The chemical problem here was a mixed surface. The target offered a binder a greasy groove of leucine, isoleucine, methionine and valine side chains, but bordered it with lysines, arginines, glutamates and polar groups. A partner had to bury its own nonpolar side chains in the groove without leaving the charged and hydrogen-bonding groups around it poorly matched. The target was an integrase zinc-binding domain-containing protein from Elysia, and the chain studied may be one domain of it. The binder was a 68-residue miniprotein in which a glycine-rich loop joined two helices. Every structure and every binding effect described here was computed, not measured.

Target sequence: MVHQVSISEEKYKSLQEDTAKDPELNCLKSQIIQGWPENAKDVPNIIKKYWSMRDFLSIEDGLIVKNTAIIIPKSMQSLILDRLHESHQGIEKCLLKARENVFWIGMTKDVTDRVQTCSICEKNNKKSQQKESLLQHEMPS

Starting binder sequence: QSPSRSLRRRFRRKKIKLNLFFLLILLNPGGGGGMTAEEFEQMFKKMLEEAEEEMERAMLRAKKKKKQ

Modelled complex:
Amino acid sequence: MVHQVSISEEKYKSLQEDTAKDPELNCLKSQIIQGWPENAKDVPNIIKKYWSMRDFLSIEDGLIVKNTAIIIPKSMQSLILDRLHESHQGIEKCLLKARENVFWIGMTKDVTDRVQTCSICEKNNKKSQQKESLLQHEMPS
Amino acid sequence: QSPSRSLRRRFRRKKIKLNLFFLLILLNPGGGGGMTAEEFEQMFKKMLEEAEEEMERAMLRAKKKKKQ
Repeated sequence: MVHQVSISEEKYKSLQEDTAKDPELNCLKSQIIQGWPENAKDVPNIIKKYWSMRDFLSIEDGLIVKNTAIIIPKSMQSLILDRLHESHQGIEKCLLKARENVFWIGMTKDVTDRVQTCSICEKNNKKSQQKESLLQHEMPS
Repeated sequence: QSPSRSLRRRFRRKKIKLNLFFLLILLNPGGGGGMTAEEFEQMFKKMLEEAEEEMERAMLRAKKKKKQ
């Protein structure tokens, strides 16, 4: 099962292309390749937030990696948030899945916000409070 | 062939590949659709454990070859 799961080459290319198009990550990639200056003052403003983690950053096949986690371009972050919360699990479980595999600055806040504003969780809560509370045990979550 | 440095580099690459593999499954519209978040987590843990065991076996084989 694990070794037989098909990996979409199209999604891999999309990740590579979106990383190259992302202005922040494109700048970050250039900084990693050329090396970091001695002082944070000399780092371009758009990537200054990566200064503290610079020793953990590397490039793998056109992707930027922090330690072993893949840095996600802005354009794909919403999709990943949707997929992490697909079963409408709590904030802690979504973060556990994300932290081992992916990274972006502000990820913890983004996951928290997505779970707290999830309309499906709001709908299930409202249905439980009204008529459909009689049928609540039958509702998928 | 420094075994600690070479094997740490190799193990790091395997972790990156496993994380990429997980991400691509997550992004595949059909790949994650029938699988819960907990099933994804368990599959990933198993793959990581298998990679760690493979690394340990590779270290043992490398030591045996040097003694022969």

In the starting model, the binder's first helix did most of the work. Its L23 and L27 lay in the groove, against target residues that included I70, I72, M76, L79, I80 and V102. L20 and L24 covered the target's Y12, and I16 lay against E60, V65 and T68. Around this core, the binder's R12 paired with the target's E60, and its N19 side chain hydrogen-bonded to the backbone of T68 and E100. The second helix lay largely outside the contact. Each variant below was compared with the parent sequence, meaning the best design up to that point.

## G31E

In the presence of G31E, predicted binding to the target appeared unaffected. The parent sequence was kept. Residue 31 sat in the binder's interhelical loop, where the glycine had no lasting contact with the target. The glutamate that replaced it rested against the target's Q4 and I7. The new contact brought no predicted gain, perhaps because a charged side chain has little to offer a nonpolar one such as I7.

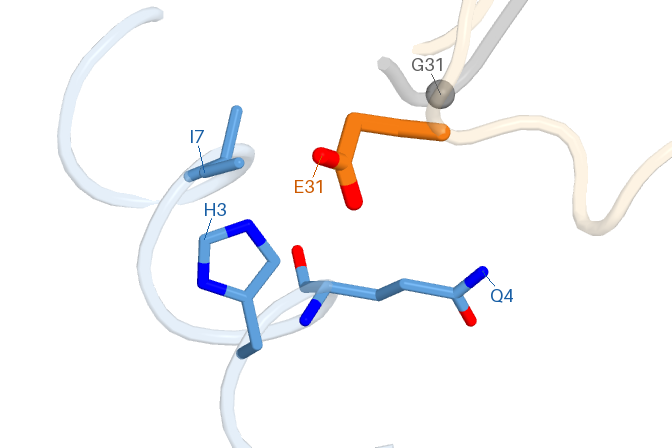
Close-up of G31E, with the old side chain in gray, the new one in orange, and the target's H3, Q4 and I7 in blue. The close-ups each come from a single predicted structure, whose polar contacts are dashed; the description keeps to bonds found in a majority of the models.

## F22W with F44R

Under F22W and F44R together, predicted binding to the target was better, and both mutations were carried into the parent sequence. F22, on the first helix, had lain against the target's N101. The tryptophan kept that contact and added L84. On the second helix, F44 had made only a slight contact with N101, whereas R44 formed a hydrogen bond to it. A larger aromatic surface and a better polar match may both have helped, but this variant could not divide the credit between them.

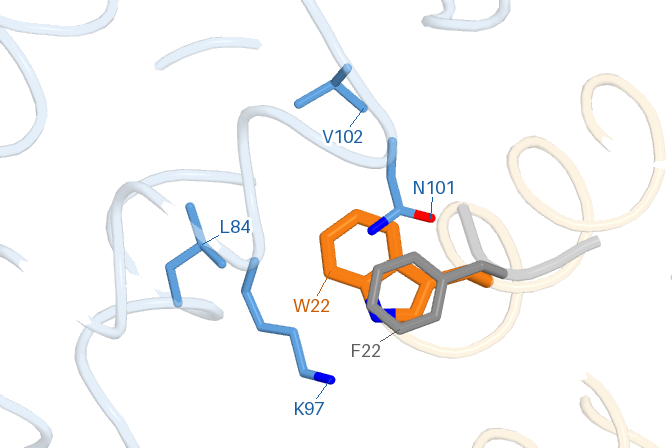
Close-up of F22W, showing the target's L84, K97, N101 and V102.

## N19D with R44N

The binder bearing N19D and R44N was predicted to stick to the target far worse than the parent sequence, which therefore stood. In the parent, the N19 side chain hydrogen-bonded to the backbone of the target's T68 and E100 and lay against N101, while R44 hydrogen-bonded to N101. The variant could not be placed reliably on the target, so no replacement contacts can be described. Aspartate is close to asparagine in size but carries a negative charge, which was probably unwelcome near the target's E100. The share owed to R44N was not separable here.

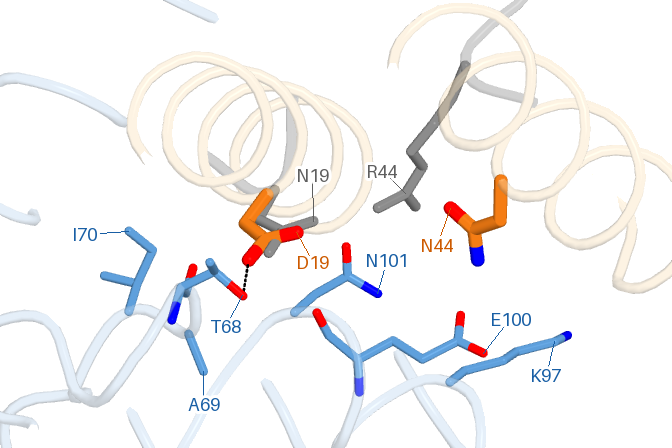
Close-up of N19D and R44N, showing the target's T68, A69, I70, K97, E100 and N101.

## K15F with E41H

The variant combining K15F and E41H was examined next, and the predicted call was reduced binding. The parent sequence was retained. K15, on the first helix, lay against the target's T68, and so did the phenylalanine that took its place. Residue 41, on the second helix, had no lasting contact with the target as either glutamate or histidine. The contacts therefore do not explain the loss, nor do they show which mutation caused it.

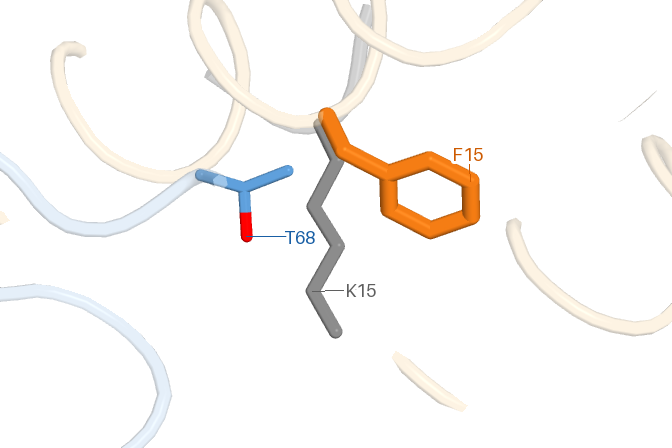
Close-up of K15F, showing the target's T68.

## R12M

The modeled complex suggested that R12M, versus the parent sequence, did not change binding to the target, and the mutation was not adopted. R12, on the first helix, had hydrogen-bonded to the target's S58 and to the backbone of N67. Methionine gave up both bonds and lay against T68 instead. The nonpolar contact may have made up for the lost polar ones, which would mean that arginine's hydrogen bonds were not essential here.

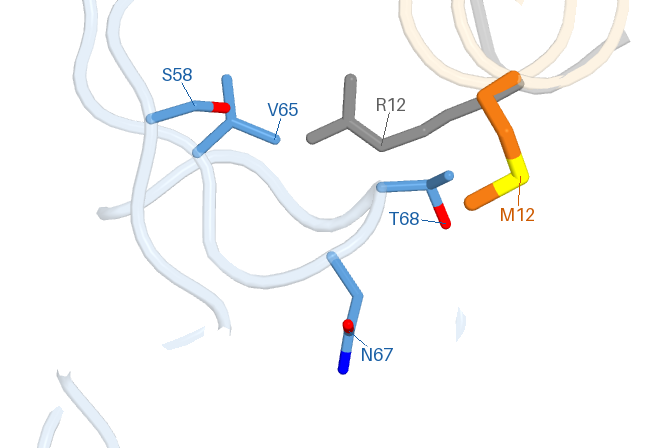
Close-up of R12M, showing the target's S58, V65, N67 and T68.

## L27M

L27M was predicted to be neutral, relative to the parent sequence, for binding the target, so leucine stayed. Residue 27 lay near the end of the first helix, in the nonpolar groove. Both leucine and methionine rested against the target's M76 and L79. A hydrogen bond from the backbone of L27 to R83 was no longer seen in the variant. The two side chains are both nonpolar and of similar size, which plausibly accounts for the even result.

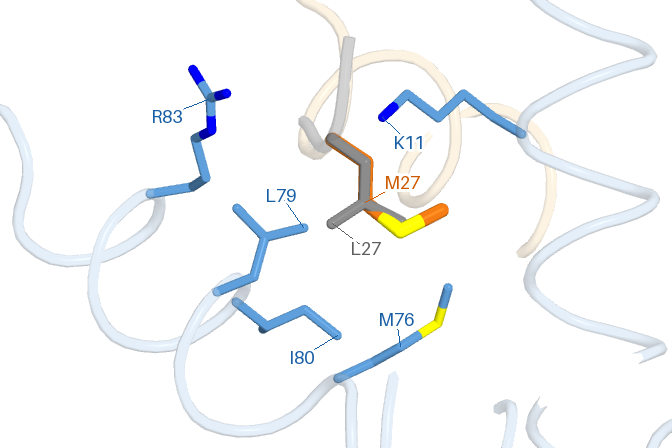
Close-up of L27M, showing the target's K11, M76, L79, I80 and R83.

## L23F

In the presence of L23F, predicted binding to the target appeared greatly diminished, and the parent sequence was unchanged. L23 occupied the middle of the first helix's buried face, enclosed by the target's I70, I72, I80 and V102. With phenylalanine there, the complex had no dependable placement, so the new side chain's contacts are unknown. Both residues are nonpolar, which makes size the likelier difficulty: the aromatic ring was probably too bulky for a space that leucine already filled.

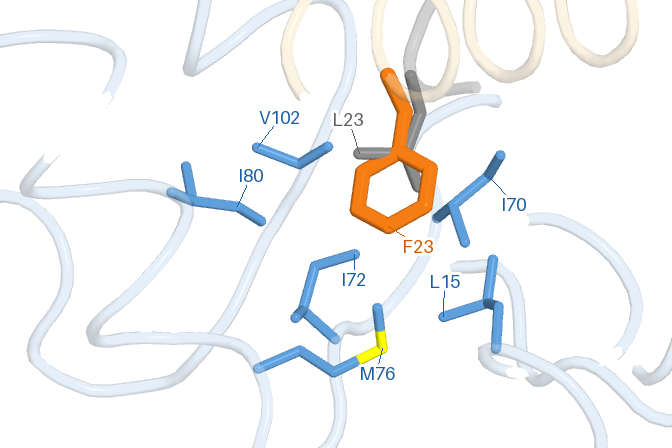
Close-up of L23F, showing the target's L15, I70, I72, M76, I80 and V102.

## A37L

Under A37L, predicted binding to the target was better, and the mutation joined F22W and F44R in the parent sequence. Residue 37 sat on the second helix and had no lasting contact with the target, either as alanine or as leucine. The one change recorded elsewhere was that the binder's P29, in the loop, now rested against the target's R83. The contacts of residue 37 do not explain the gain, and whether the P29 contact did so remains open.

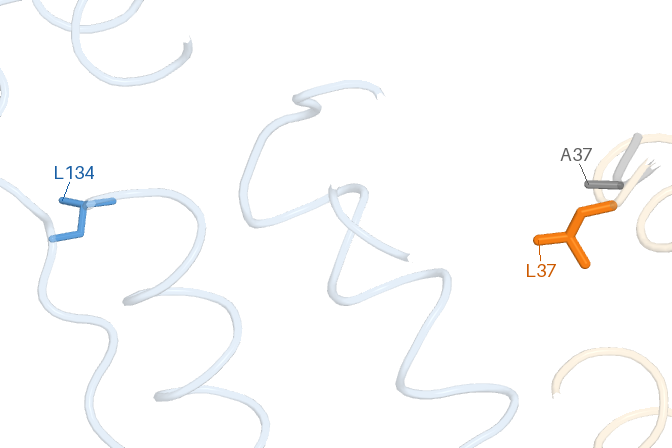
Close-up of A37L, showing the target's L134.

## G32E

The binder bearing G32E was predicted to stick to the target about as well as the parent sequence, which was kept. This loop glycine had only a marginal contact with the target's Q4, and the glutamate had an equally marginal one with I7. The binder's N28 meanwhile lost its contact with I7. With so little contact before or after, a flat result was unsurprising: the added charge found no evident partner.

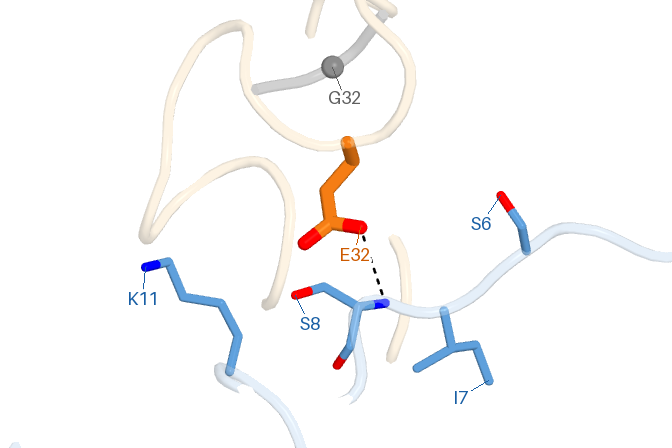
Close-up of G32E, showing the target's S6, I7, S8 and K11.

## N19Y with P29W

The next variant paired N19Y with P29W, and the predicted call was a large reduction in binding. The parent sequence stood. N19 had held the backbone of the target's T68 and E100 through its side chain and had also lain against N101. P29, in the loop, had rested against R83. Neither replacement could be located with confidence in the variant. Tyrosine is much larger than asparagine and lacks its amide, so it was probably a poor substitute at position 19, but the effect of P29W cannot be subtracted.

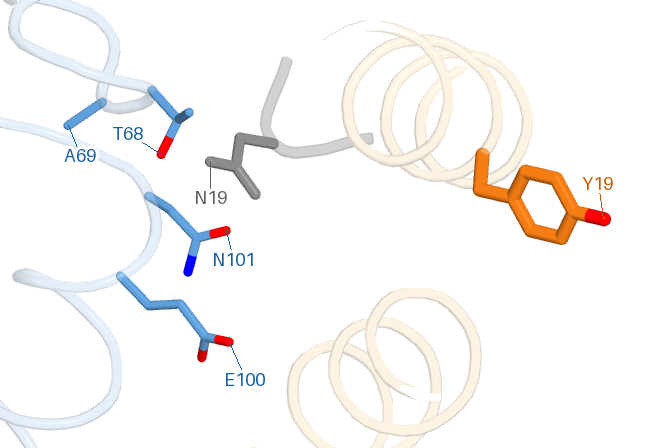
Close-up of N19Y, with the variant laid onto the earlier design's pose and the target's T68, A69, E100 and N101 shown.

## I16T with P29M

The modeled complex suggested that I16T and P29M, versus the parent sequence, left binding to the target about the same. Neither was carried forward. I16, on the first helix, had lain against the target's E60, V65 and T68, and threonine kept only the V65 contact. In the loop, P29 had rested against R83, while M29 lay against E86. The binder's R12 also lost its hydrogen bond to the backbone of N67. Threonine is smaller than isoleucine but still has a methyl group to set against V65, which may be why the exchange was tolerated in this pairing.

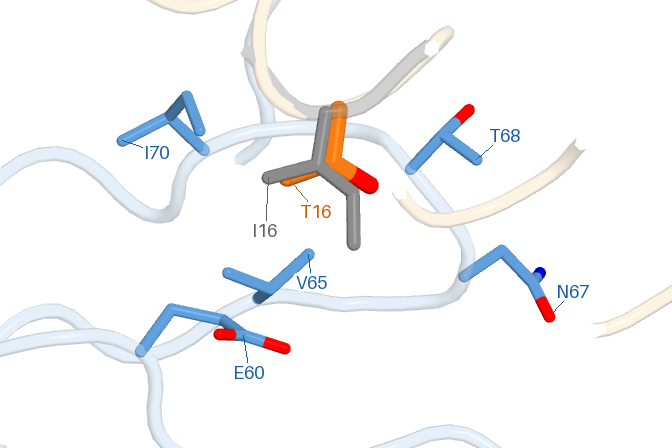
Close-up of I16T, showing the target's E60, V65, N67, T68 and I70.

## I16D with L26M

I16D together with L26M was predicted to be strongly detrimental, relative to the parent sequence, to binding the target. The parent sequence was retained. I16 had lain against the target's E60, V65 and T68. L26, also on the first helix, had covered I80 and R83 and made a backbone hydrogen bond to R83. The variant had no trustworthy placement, so its contacts cannot be compared. Aspartate would have brought a negative charge close to the target's E60 and next to nonpolar V65, a likely source of trouble, though L26M may have contributed.

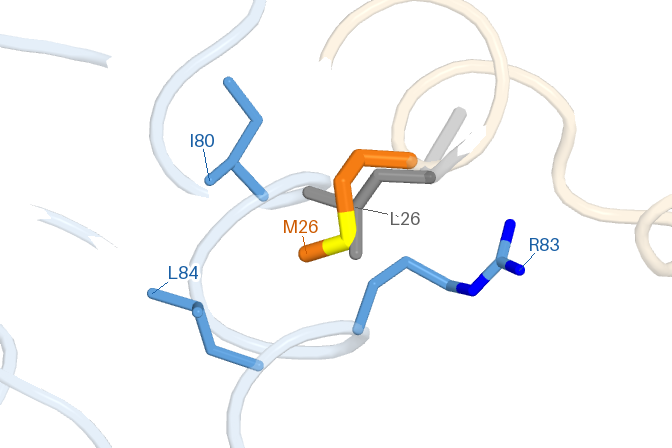
Close-up of L26M, showing the target's I80, R83 and L84.

## N19T with L24D

In the presence of N19T and L24D, predicted binding to the target appeared diminished, and neither mutation was kept. T19 preserved the side-chain hydrogen bond to the backbone of the target's T68 but lost the one to E100. It lay against I70 and N101. L24, on the first helix, had covered K11 and Y12, whereas D24 moved to I7 and S8 and hydrogen-bonded to S8.

Other contacts shifted too. The binder's L20 gained I70, L26 gained L84, and L27 exchanged M76 for I80. P29 lost R83, and R44 lost its salt bridge with E100. Trading a nonpolar side chain for a charged one at position 24 probably cost contact with Y12, but the two mutations cannot be told apart.

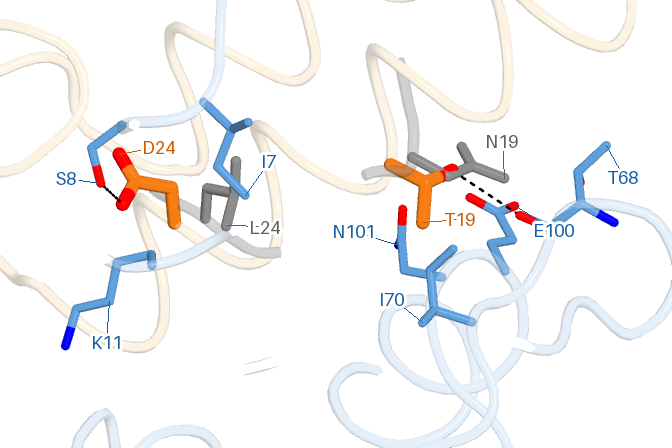
Close-up of N19T and L24D, showing the target's I7, S8, K11, T68, I70, E100 and N101.

## R44N with R61E

Under R44N and R61E, predicted binding to the target was worse, and the parent sequence did not change. By this stage R44, on the second helix, formed a salt bridge with the target's E100 as well as a hydrogen bond to N101. N44 retained only a faint contact with N101. Residue 61, on the same helix, had no lasting contact with the target before or after.

Elsewhere, the binder's W22 gained A98, L23 gained L15 and L26 gained L84, while P29 lost R83. Asparagine has no charge with which to answer E100, a plausible reason for the loss, although R61E was also present.

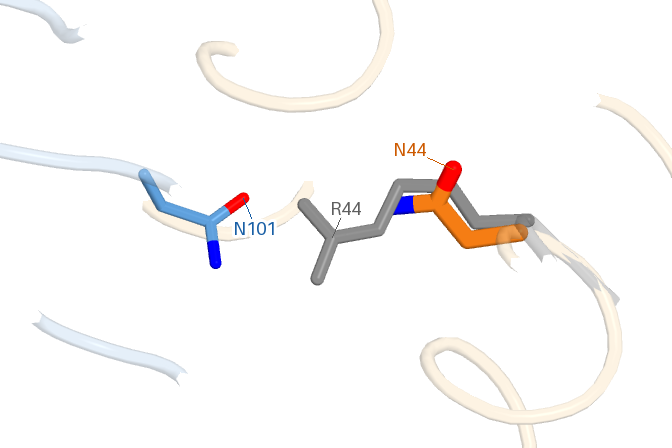
Close-up of R44N, with the old binder laid onto the new pose and the target's N101 shown.

## L26W

The binder bearing L26W was predicted to stick to the target far worse than the parent sequence, so leucine remained. L26 had lain against the target's I80 and R83, with a backbone hydrogen bond to R83. W26 lay against R83 and L84, losing both I80 and that hydrogen bond. The binder's L20 gained a contact with I70, which evidently did not compensate. The indole was probably too large for the space beside I80.

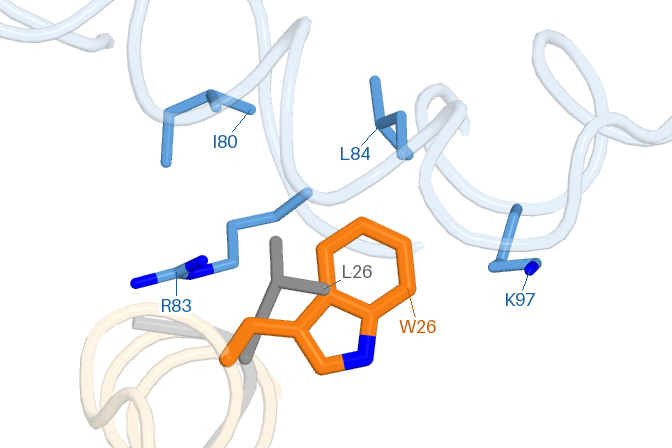
Close-up of L26W, showing the target's I80, R83, L84 and K97.

## R44N

R44N was then examined alone, and the predicted call was reduced binding. Arginine stayed in the parent sequence. The salt bridge with the target's E100 and the hydrogen bond to N101 both disappeared, and N44 made no lasting contact in their place. With no second mutation to confuse the reading, the loss could be assigned to this position. It was probably the positive charge opposite E100, together with arginine's longer reach, that asparagine could not replace.

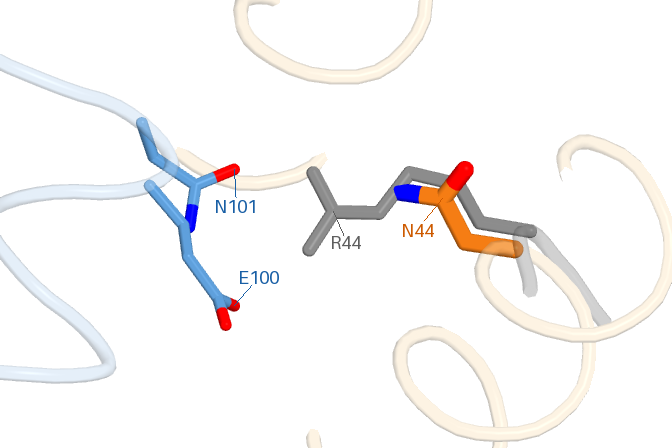
Close-up of R44N, showing the target's E100 and N101.

## N19S with P29L

The modeled complex suggested that N19S and P29L, versus the parent sequence, loosened binding to the target. The parent sequence was kept. S19 still hydrogen-bonded to the backbone of T68 and lay against N101, but the bond to the backbone of E100 was gone. L29 only grazed R83, where proline had made a fuller contact. The binder's R13 also lost a salt bridge with E60, L27 lost M76, and N28 lost I7. Serine is shorter than asparagine, which may explain the missing bond to E100, but P29L shares responsibility for the result.

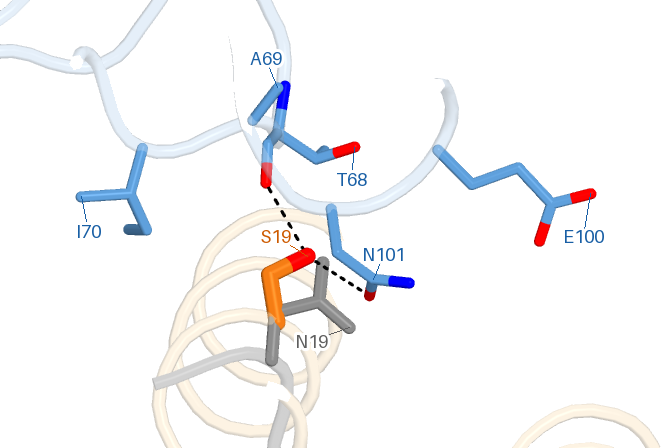
Close-up of N19S, showing the target's T68, A69, I70, E100 and N101.

## R12L with L37V

R12L together with L37V was predicted to be beneficial, relative to the parent sequence, for binding the target, and both were carried forward. R12 had hydrogen-bonded to the target's S58 and to the backbone of N67, and had formed a salt bridge with E60. L12 kept no more than a light contact with T68. Residue 37 had no lasting contact as either leucine or valine.

The gains appeared elsewhere: the binder's L20 reached L63, and its E38 formed a salt bridge with K97. That pairing of opposite charges may have contributed, but the contacts do not show which mutation was responsible for the improvement.

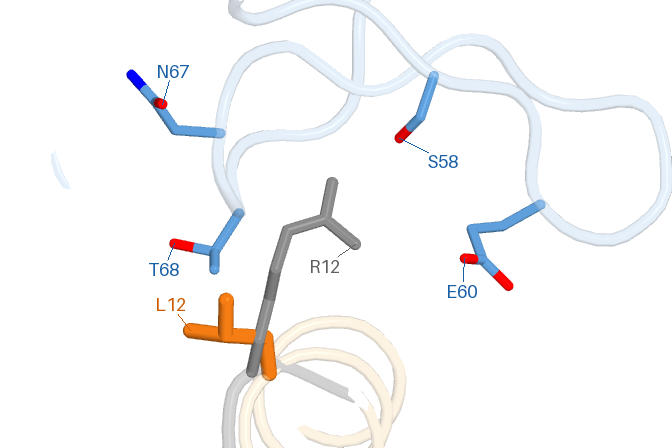
Close-up of R12L, showing the target's S58, E60, N67 and T68.

## I16T with L48W

In the presence of I16T and L48W, predicted binding to the target appeared greatly diminished, and the parent sequence stood. T16 kept the contact with the target's V65 but lost those with E60 and T68, and the binder's L20 lost L63. Residue 48, on the second helix, had no lasting contact as either leucine or tryptophan. I16T had been tolerated earlier alongside P29M, in a different parent sequence, so the smaller side chain alone may not account for so large a loss. The contacts leave the cause unsettled.

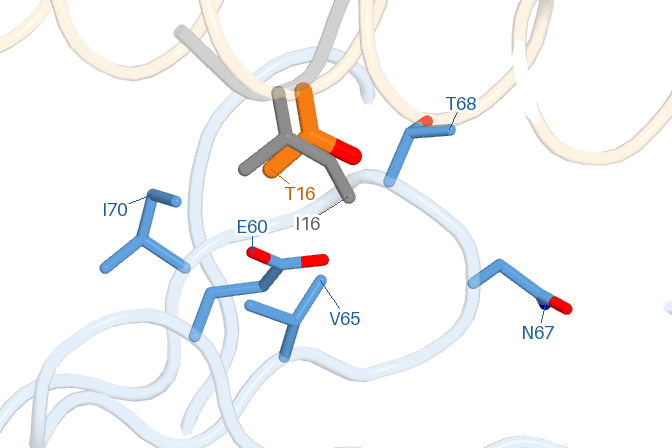
Close-up of I16T, showing the target's E60, V65, N67, T68 and I70.

## The best design

The best design overall was the parent sequence that emerged from R12L with L37V. It differed from the starting binder by R12L, F22W, A37V and F44R, and its predicted binding was far better than the starting binder's.

Final binder sequence: QSPSRSLRRRFLRKKIKLNLFWLLILLNPGGGGGMTVEEFEQMRKKMLEEAEEEMERAMLRAKKKKKQ

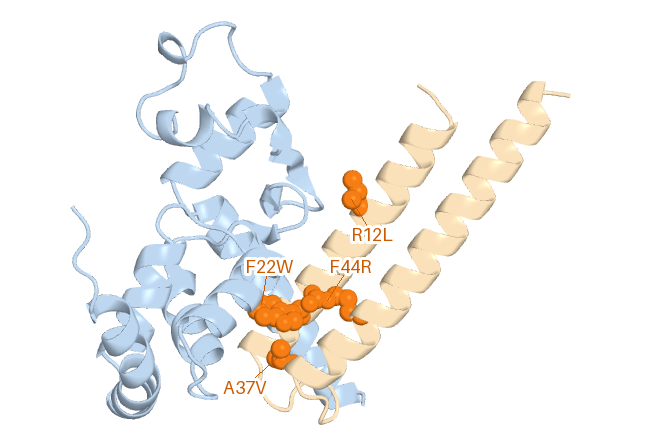
The whole final complex, with the target in pale blue, the binder in pale orange, and the side chains that differ from the start as orange spheres.

## What this target wants from a binder

The predictions favored a first helix with a nonpolar face of closely defined size. L23 belonged among the target's I70, I72, I80 and V102, and L26 beside I80 and R83. At each of these positions an aromatic replacement, tested alone, was predicted to be heavily damaging. Position 27 was more forgiving, since methionine served about as well as leucine. L20 and L24 covered Y12. L20 was never varied, and the acid tried at position 24 came with a weaker prediction, though in company with N19T.

At position 22, tryptophan was the favored choice, lying against L84, K97 and N101 in the final model, although it arrived together with F44R. Position 16 suited isoleucine. Threonine gave mixed results there, and aspartate appeared only in a variant that fared much worse.

The polar rim called for specific partners. Asparagine at position 19 hydrogen-bonded through its side chain to the backbone of T68 and E100. Aspartate, tyrosine, threonine and serine all accompanied weaker predictions, but never as the only mutation. Arginine at position 44 had the clearest support: it answered E100 and N101, and its replacement by asparagine alone was predicted to weaken binding. In the final model, R13 paired with E60 and E38 with K97, which suggests placing charges opposite their complements.

Not every polar contact deserved protection. R12 could become methionine without predicted loss, and leucine there formed part of an improved pair. Glutamates in the loop at positions 31 and 32 brought no predicted benefit. Position 37 influenced the predictions without touching the target, a reminder that contacts alone do not explain everything. On balance, the predictions advise against bulky rings in the leucine-filled groove, against acids on the helix face that covers it, and against giving up the arginine that meets E100.